The target was an RNA polymerase sigma-70 factor of the Sigma-E family, from an unclassified Nocardioides.

Target sequence: MGVKDSSTSQQAAEFTAFVRETGTQLHRAAMLLTGDHHATEDLTQAAYAKVFVHWRKVRRTENPLAYTRTVLLNTFLSHRRPRRSAEVPAEVTPPDTGHEPDPGQRVDLLAALRTLAPVDRAVVVHRYWEDRSVAETATDLGLTEAVVRTRARRALQRLRPLVDIPERTLP

Starting nanobody, numbered sequentially: QVQLQESGGGLVQAGGSLRLSCAASGSISSIVYMGWYRQAPGKQREFVAISLEEFNFYAGSVKGRFTISRDNAKNTVYLQMNSLEPEDTAVYYCNVGYGDDEYWGQGTQVTVSA

Predicted starting complex, target first:
């Protein structure tokens, strides 16, 4: 007898267990991306809602967590895409606390990450906190490997003088 | 078998509110989830909201405007719909996961006039 498909109720229970198992990791990634508690909750909920809609398919993939991380990042980017060239979207400008720090000024990690453009922030978080390869990051974000390498290097160069954290957290 | 009784639909002006409810009765031993889907004319049924144990999830189009809640003592799920828009016009279906089975209500019409 082969493996039978799970019932809808069993798949829903499986999804709930998945949310419990992965919630801390997804919340951390969302907090690194957004830097804001409410935005983190909204982004995390949006990502899980999208995964739930497709759970029948996602539950059968090799790595449902990686799928969910990709959904999280793409959801983040879709809300923060720059408008046409004549406009500066409010989402890419830090709040009133957010004039750009001088390069030699140390700040906490979340503040440092907010100095990055959304795509650069997504790349560096995916590469170094989610531990995805250059090739995986390129595929997940719809970028070339060359662009991933360039954006990651630029993001790290900007972050390094701004943060006072252990070297193990930043490569 | 499980019987689902939906109520609370109707006609409302844009910007208005409605509260849908769905009570499950019959041979109930264990309800895994309760939720809402909707189907507009000529479109496929789409997810609206679900209550899964301690978690609630919403479609992006309704997040912030709709709130799902559950009364486990009454085996009843509610959908509070605020700031309704004409695009919310649809038949709303209660969906219940119970044991290994899934049940759907008959649907209740929600019509939002401009």
């Amino acid at each position: 007898m082969g493996v039978k498909d799970s019932s809808t109720s069993q798949q829903a229970a499986e999804f709930t267990a998945f949310v419990r198992e992965t919630g801390t990791q997804l919340h951390r990634a969302a907090m690194l991306l957004t830097g804001d508690h409410h935005a983190t909750e909204d982004l995390t909920q949006a990502a899980y809602a999208k995964v739930f809609v497709h759970w029948r398919k996602v539950r059968r993939t090799e790595n449902p967590l990686a799928y969910t991380r990709t959904v999280l990042l793409n959801t983040f980017l879709s809300h923060r895409r720059p408008r046409r060239s004549a406009e500066v979207p409010a989402e890419v400008t830090p709040p009133d606390t957010g004039h750009e720090p001088d390069p030699g000024q140390r700040v906490d990690l979340l503040a440092a990450l907010r100095t990055l453009a959304p795509v650069d922030r997504a790349v560096v978080v995916h590469r170094y906190w989610e531990d995805r390869s250059v090739a995986e990051t390129a595929t997940d974000l719809g970028l070339t490997e060359a662009v991933v390498r360039t954006r990651a290097r630029r993001a790290l160069q900007r972050l390094r003088p701004l943060v006072d954290i252990p070297e193990r957290t930043l490569p | 078998q499980v019987q689902l009784q939906e109520s609370g639909g109707g006609l409302v002006q844009a910007g208005g509110s409605l509260r849908l409810s769905c009570a499950a009765s019959g041979s109930i031993s264990s309800i895994v989830y309760m939720g809402w889907y909707r189907q507009a004319p000529g479109k496929q049924r789409e997810f609206v909201a679900i209550s899964l144990e301690e978690f609630n999830f919403y479609a992006g189009s309704v997040k912030g405007r709709f709130t799902i809640s559950r009364d486990n003592a009454k085996n009843t799920v509610y959908l509070q719909m605020n700031s309704l828009e004409p695009e919310d016009t649809a038949v709303y279906y209660c969906n219940v996961g119970y044991g290994d089975d899934e049940y759907w209500g008959q649907g209740t019409q929600v019509t939002v006039s401009a």

All structures and binding effects here were computed rather than measured, and they may be mistaken.

## Step 1: positions 97 and 100

Replacing the nanobody's glycine 97 with glutamate and aspartate 100 with asparagine lowered predicted affinity sharply. Both sat in the CDR3 loop, where Gly97 had grazed the target's Ser9 and Asp100 had lain lightly against its Ser7, Ser9 and Gln10. The variant had no reliable binding pose, so its contacts were unknown. Crowding at 97 or lost charge at 100 could have been responsible.

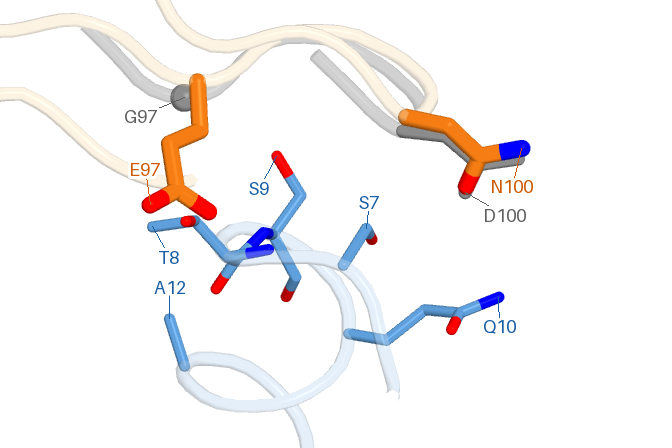
Glycine 97 to glutamate and aspartate 100 to asparagine, overlaid on the earlier pose near Ser7 to Gln10, with old side chains gray, new ones orange and target residues blue. The close-ups each come from a single predicted structure, whose polar contacts are dashed; the discussion ignores those that don't recur across predictions.

## Step 2: position 54

Glutamate 54 to methionine, in CDR2, was strongly disfavored by the calculation. Glu54 had formed a salt bridge with the target's Arg20, and the variant could not be placed with confidence. Methionine is similar in length but uncharged, which suggested that the charge was what mattered.

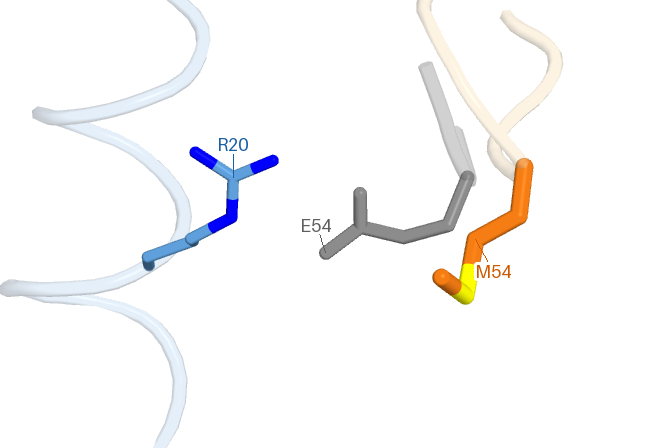
Glutamate 54 to methionine, overlaid on the earlier pose beside target Arg20.

## Step 3: positions 52 and 54

The predicted effect of leucine 52 to glutamate with glutamate 54 to aspartate was strongly negative, and no dependable pose emerged. In CDR2, Leu52 had rested against the target's Phe15 and Phe52, an oily setting where a charge is costly to bury. Aspartate kept the charge at 54 but might have been too short to reach the target's Arg20. Either could have caused the loss.

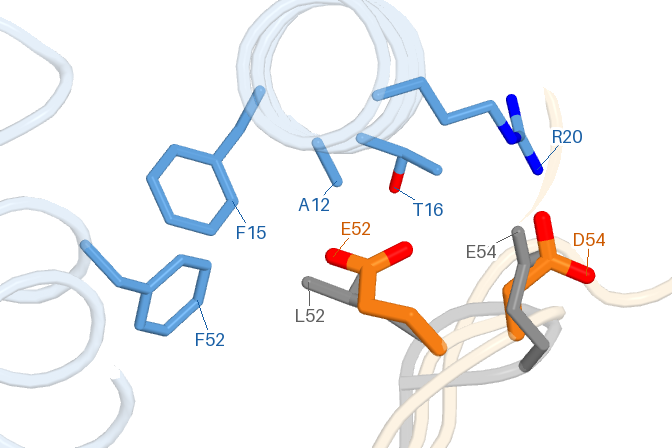
Leucine 52 to glutamate and glutamate 54 to aspartate, overlaid on the earlier pose near target Phe15, Arg20 and Phe52.

## Step 4: positions 33 and 101

With tyrosine 33 changed to asparagine and aspartate 101 to serine, predicted affinity fell steeply. Tyr33, in CDR1, had covered the target's Thr8 and Ala12, while Asp101, in CDR3, had shared a backbone hydrogen bond with its Ser9. The new pose was uncertain. Losing the broad aromatic ring was a plausible cause, though the second replacement could not be excluded.

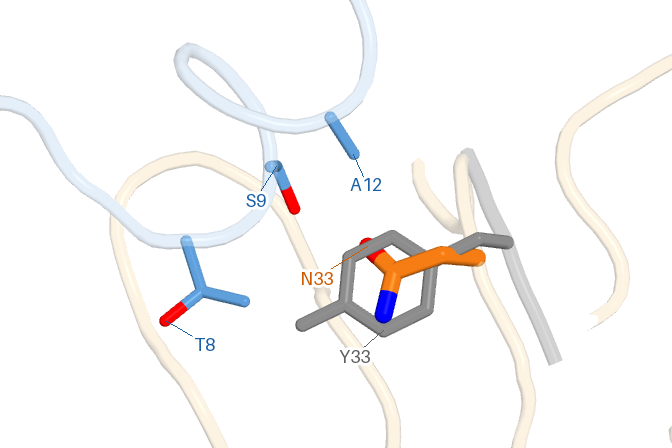
Tyrosine 33 to asparagine, with target Thr8, Ser9 and Ala12.

## Step 5: positions 32 and 56

Valine 32 to histidine with asparagine 56 to isoleucine left predicted affinity about the same, and neither was kept. His32, in CDR1, retained valine's contact with the target's Ser9 and also reached its Ala13, hydrogen bonding to the backbone there. Position 56, in CDR2, only brushed the target's Gln45 before and after. An added hydrogen bond can bring little, since it replaces bonds to water.

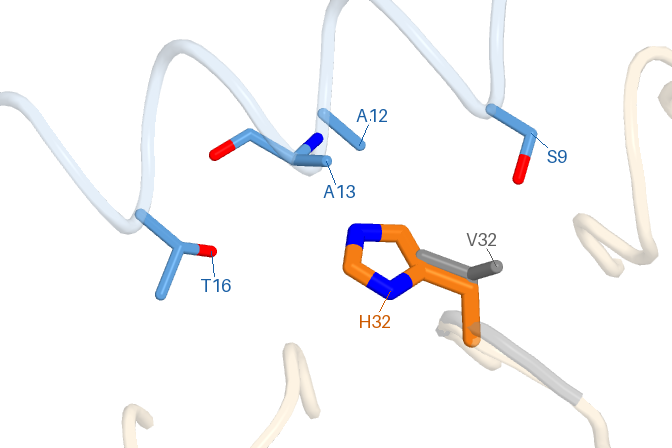
Valine 32 to histidine, with target Ser9, Ala12, Ala13 and Thr16.

## Step 6: position 52

The calculation heavily disfavored leucine 52 to glutamine and gave no trustworthy pose. Glutamine is close to leucine in size but ends in a polar amide. The target's Phe15 and Phe52 would offer that amide no good hydrogen-bond partner, so even uncharged polarity seemed unwelcome here.

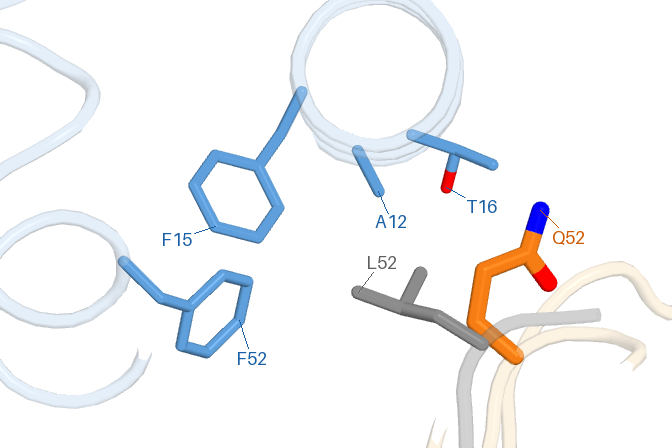
Leucine 52 to glutamine, overlaid on the earlier pose near target Phe15 and Phe52.

## Step 7: position 52

Leucine 52 to tyrosine brought a large fall in predicted affinity. A ring might in principle stack with the target's Phe15 and Phe52, but no convincing pose was found. The space that leucine had filled was probably too small for it, or unsuited to its hydroxyl.

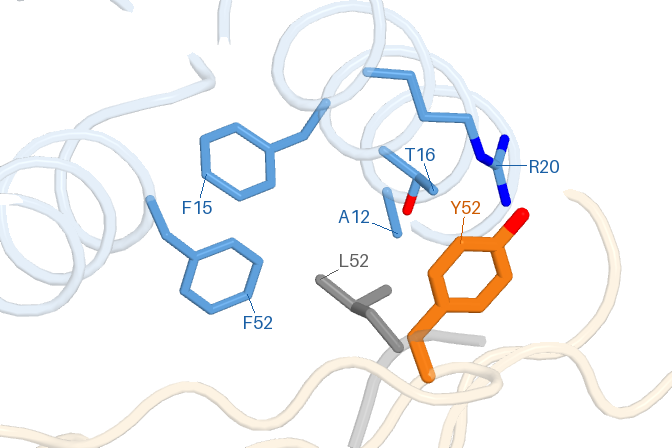
Leucine 52 to tyrosine, overlaid on the earlier pose near target Phe15, Thr16 and Phe52.

## Step 8: positions 57 and 100

Phenylalanine 57 to alanine together with aspartate 100 to serine had a strongly negative predicted effect, leaving the pose unresolved. Phe57, in CDR2, had nestled among the target's Phe15, Val19, Tyr48 and Ala49, and a methyl group would leave much of that hydrophobic patch uncovered. That cost could not be separated from the loss of Asp100 in CDR3.

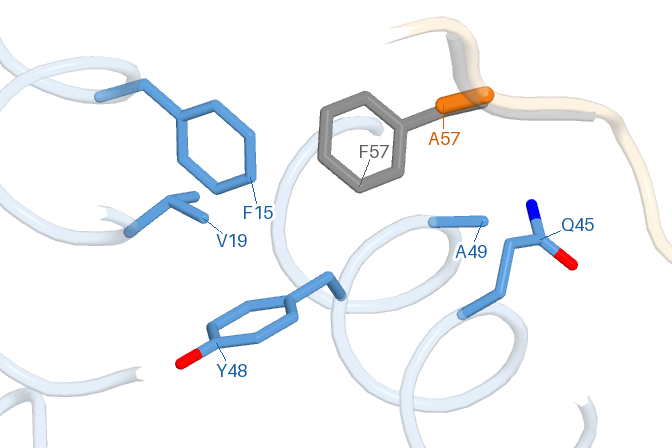
Phenylalanine 57 to alanine, overlaid on the earlier pose among target Phe15, Val19, Tyr48 and Ala49.

## Step 9: position 50

Predicted affinity dropped a long way with isoleucine 50 to leucine, in CDR2. Ile50 had leaned on the target's Phe52, whereas the variant had no secure pose. The two residues are isomers that branch at different carbons, so shape probably mattered, either against the target or within the nanobody.

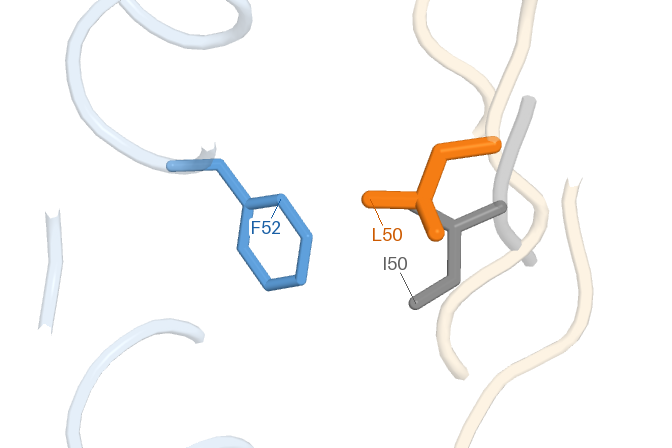
Isoleucine 50 to leucine, beside target Phe52.

## Step 10: position 98

Tyrosine 98 to asparagine was strongly disfavored by the calculation, which found no credible pose. This CDR3 residue had shared a backbone hydrogen bond with the target's Ser9, and that contact alone did not explain the loss. The ring may have helped hold the loop in shape.

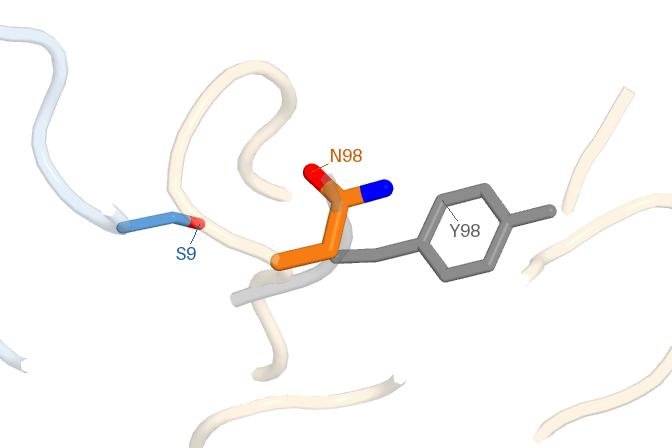
Tyrosine 98 to asparagine, overlaid on the earlier pose beside target Ser9.

## Step 11: position 100

Changing aspartate 100 to tryptophan cut predicted affinity severely and left the pose in doubt. Asp100 had made only glancing contact with the target's Ser7, Ser9 and Gln10, yet that did not make it free to vary. A small, charged residue presumably suited this polar stretch, or the CDR3 turn, better than a bulky ring.

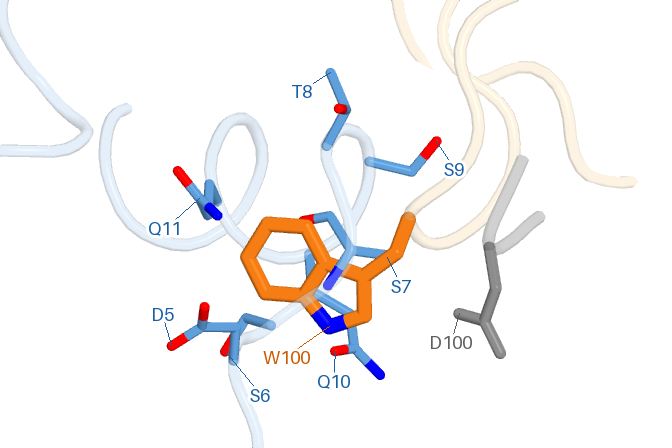
Aspartate 100 to tryptophan, overlaid on the earlier pose along target Asp5 to Gln11.

## Step 12: positions 57 and 97

The predicted effect was strongly negative for phenylalanine 57 to tryptophan with glycine 97 to alanine, and the pose was unreliable. Tryptophan might have overfilled the patch around the target's Phe15 and Tyr48, while even a methyl group might have disturbed CDR3 near its Ser9. The step could not distinguish these explanations.

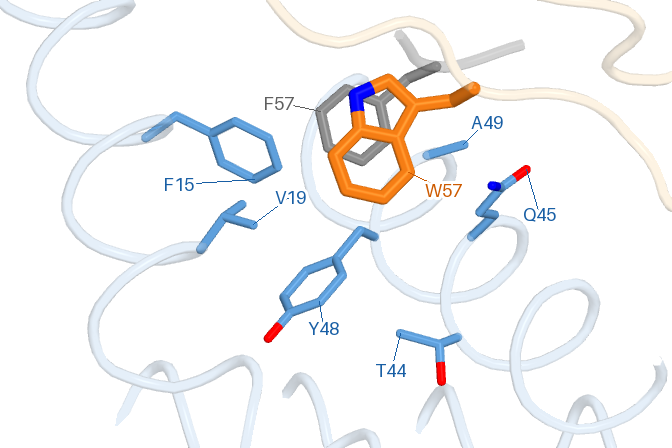
Phenylalanine 57 to tryptophan, with target Phe15, Val19, Tyr48 and Ala49.

## Step 13: position 32

Valine 32 to alanine raised predicted affinity, and this variant became the best design so far. Ala32 still touched the target's Ser9, and the nanobody's Asp101 gained a salt bridge with the target's Lys4. The smaller side chain may have let the loops settle differently. Simple crowding was a doubtful explanation, since the larger histidine had been tolerated in step 5.

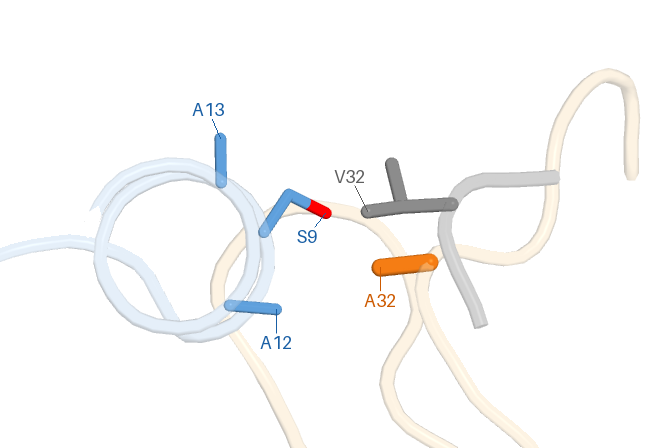
Valine 32 to alanine, with target Ser9, Ala12 and Ala13.

## Step 14: position 100

On the Ala32 design, aspartate 100 to leucine was heavily disfavored by the calculation. Asp100 had now been resting against the target's Ser7, and the variant lacked a dependable pose. Leucine is far smaller than tryptophan, so bulk alone seemed insufficient to explain both. Every replacement at 100, alone or paired, had removed the carboxylate, which pointed to a role for that group.

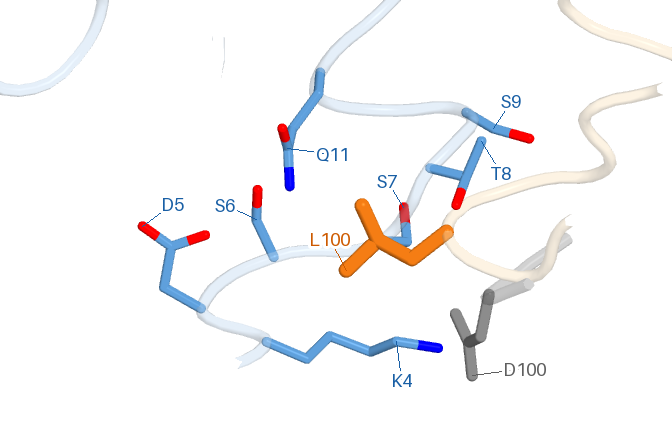
Aspartate 100 to leucine, overlaid on the earlier pose near target Lys4, Ser7 and Thr8.

## Step 15: position 97

Predicted affinity fell far below the best design so far with glycine 97 to histidine. Gly97 had just skimmed the target's Thr8, and the variant could not be positioned reliably. This single replacement, consistent with the paired glutamate and alanine variants, suggested that CDR3 needed glycine's compactness or backbone freedom.

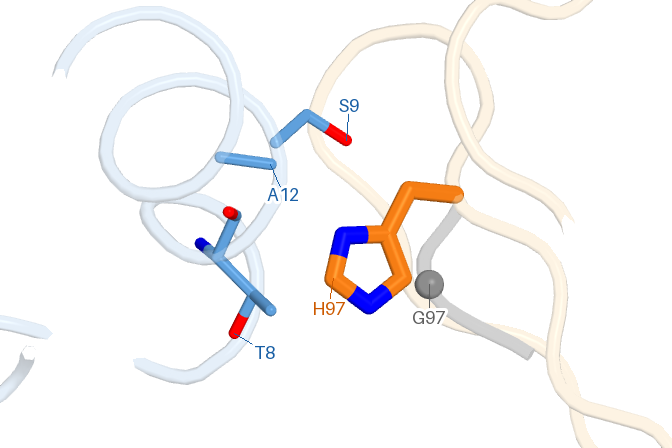
Glycine 97 to histidine, with target Thr8, Ser9 and Ala12.

## Step 16: positions 53 and 58

Glutamate 53 to serine with tyrosine 58 to methionine had a positive predicted effect, and both CDR2 replacements joined Ala32 in the best design so far. Glu53 had touched the target's Thr16 and formed a salt bridge with its Arg20, whereas Ser53 hydrogen bonded to that arginine. Tyr58's backbone hydrogen bond with the target's Gln45 gave way to faint contact between Met58 and the target's Gln45 and Ala49. The nanobody's Asp101 also lost its bridge to Lys4.

These contacts did not explain the gain, and neither replacement could take the credit alone. With Glu54 still available to the target's Arg20, a neighboring acid may have been unnecessary.

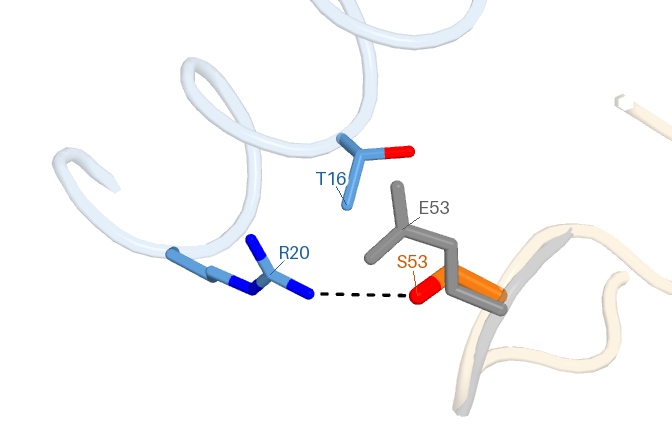
Glutamate 53 to serine, with target Thr16 and Arg20.

## Step 17: position 99

The calculation strongly disfavored glycine 99 to asparagine, in CDR3. Asn99 kept glycine's hydrogen bonding with the target's Ser9 but lost the backbone-to-backbone bond with its Thr8. The nanobody's Asp100 likewise lost a backbone hydrogen bond with Thr8, while gaining a hydrogen bond to the target's Ser7. Adding a side chain probably shifted the loop away from a close backbone fit.

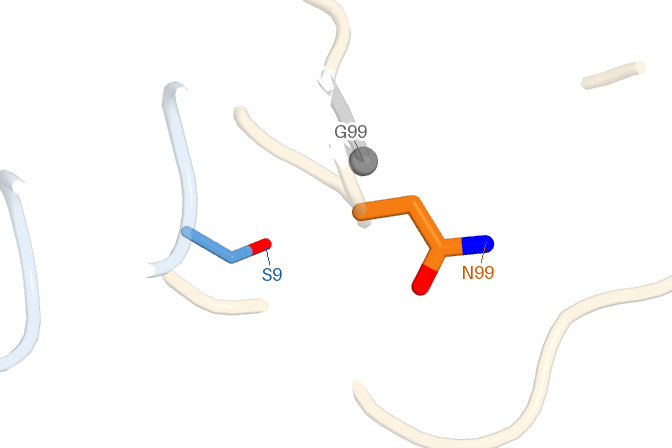
Glycine 99 to asparagine, beside target Ser9.

## Step 18: position 52

With leucine 52 changed to isoleucine, predicted affinity rose, and the replacement was kept. Leu52 had contacted the target's Ala12, Phe15 and Phe52, and Ile52 exchanged the Phe15 contact for Thr16. The nanobody's Ser53 also came to rest on that threonine. Unlike glutamate, glutamine and tyrosine, isoleucine preserved both size and nonpolar character, and its branching apparently fitted the helix surface better.

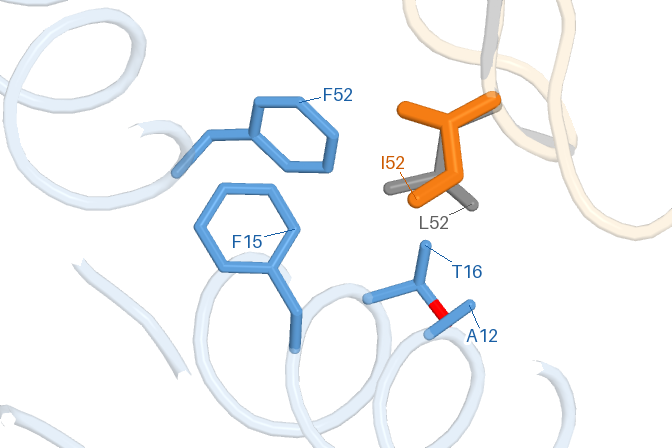
Leucine 52 to isoleucine, with target Ala12, Phe15, Thr16 and Phe52.

## The design and its target

The best design overall carried valine 32 to alanine, leucine 52 to isoleucine, glutamate 53 to serine and tyrosine 58 to methionine. Its predicted affinity was far above that of the start, and its interface was modelled with confidence.

Final nanobody: QVQLQESGGGLVQAGGSLRLSCAASGSISSIAYMGWYRQAPGKQREFVAISISEFNFMAGSVKGRFTISRDNAKNTVYLQMNSLEPEDTAVYYCNVGYGDDEYWGQGTQVTVSA

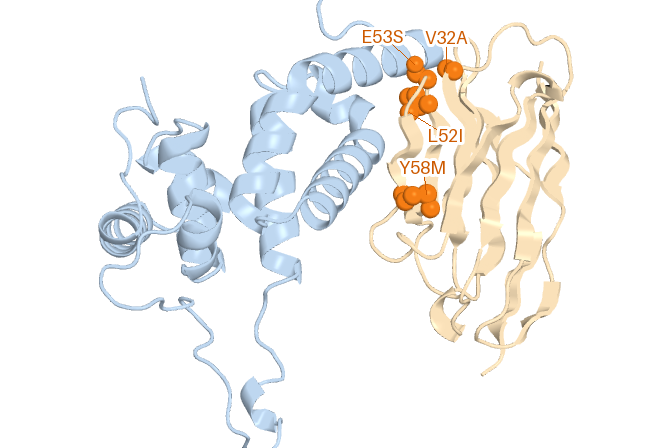
The final complex, with the target pale blue, the nanobody pale orange and the side chains that differ from the start as orange spheres.

The predictions favored closely fitted hydrophobic side chains against the target's helices. The nanobody's Phe57 covered the patch around the target's Phe15, Val19, Tyr48 and Ala49, although it was only varied in pairs. Its Tyr33, Ile50, Ile52 and framework Phe47 gathered around the target's Phe52, with isoleucine preferred to leucine at both 50 and 52.

At the target's Arg20, the calculation favored glutamate at nanobody position 54, with serine sufficient at 53 and the unvaried Phe55 lying alongside. Near the target's Ser7 to Ser9, it favored alanine at 32 and an intact CDR3 run of Gly97, Tyr98, Gly99 and Asp100, which presented backbone for hydrogen bonding.

The predictions argued against polar or bulky groups at 52, loss of the acids at 54 and 100, smaller replacements for the interface's aromatic residues, and side chains on the CDR3 glycines at 97 and 99.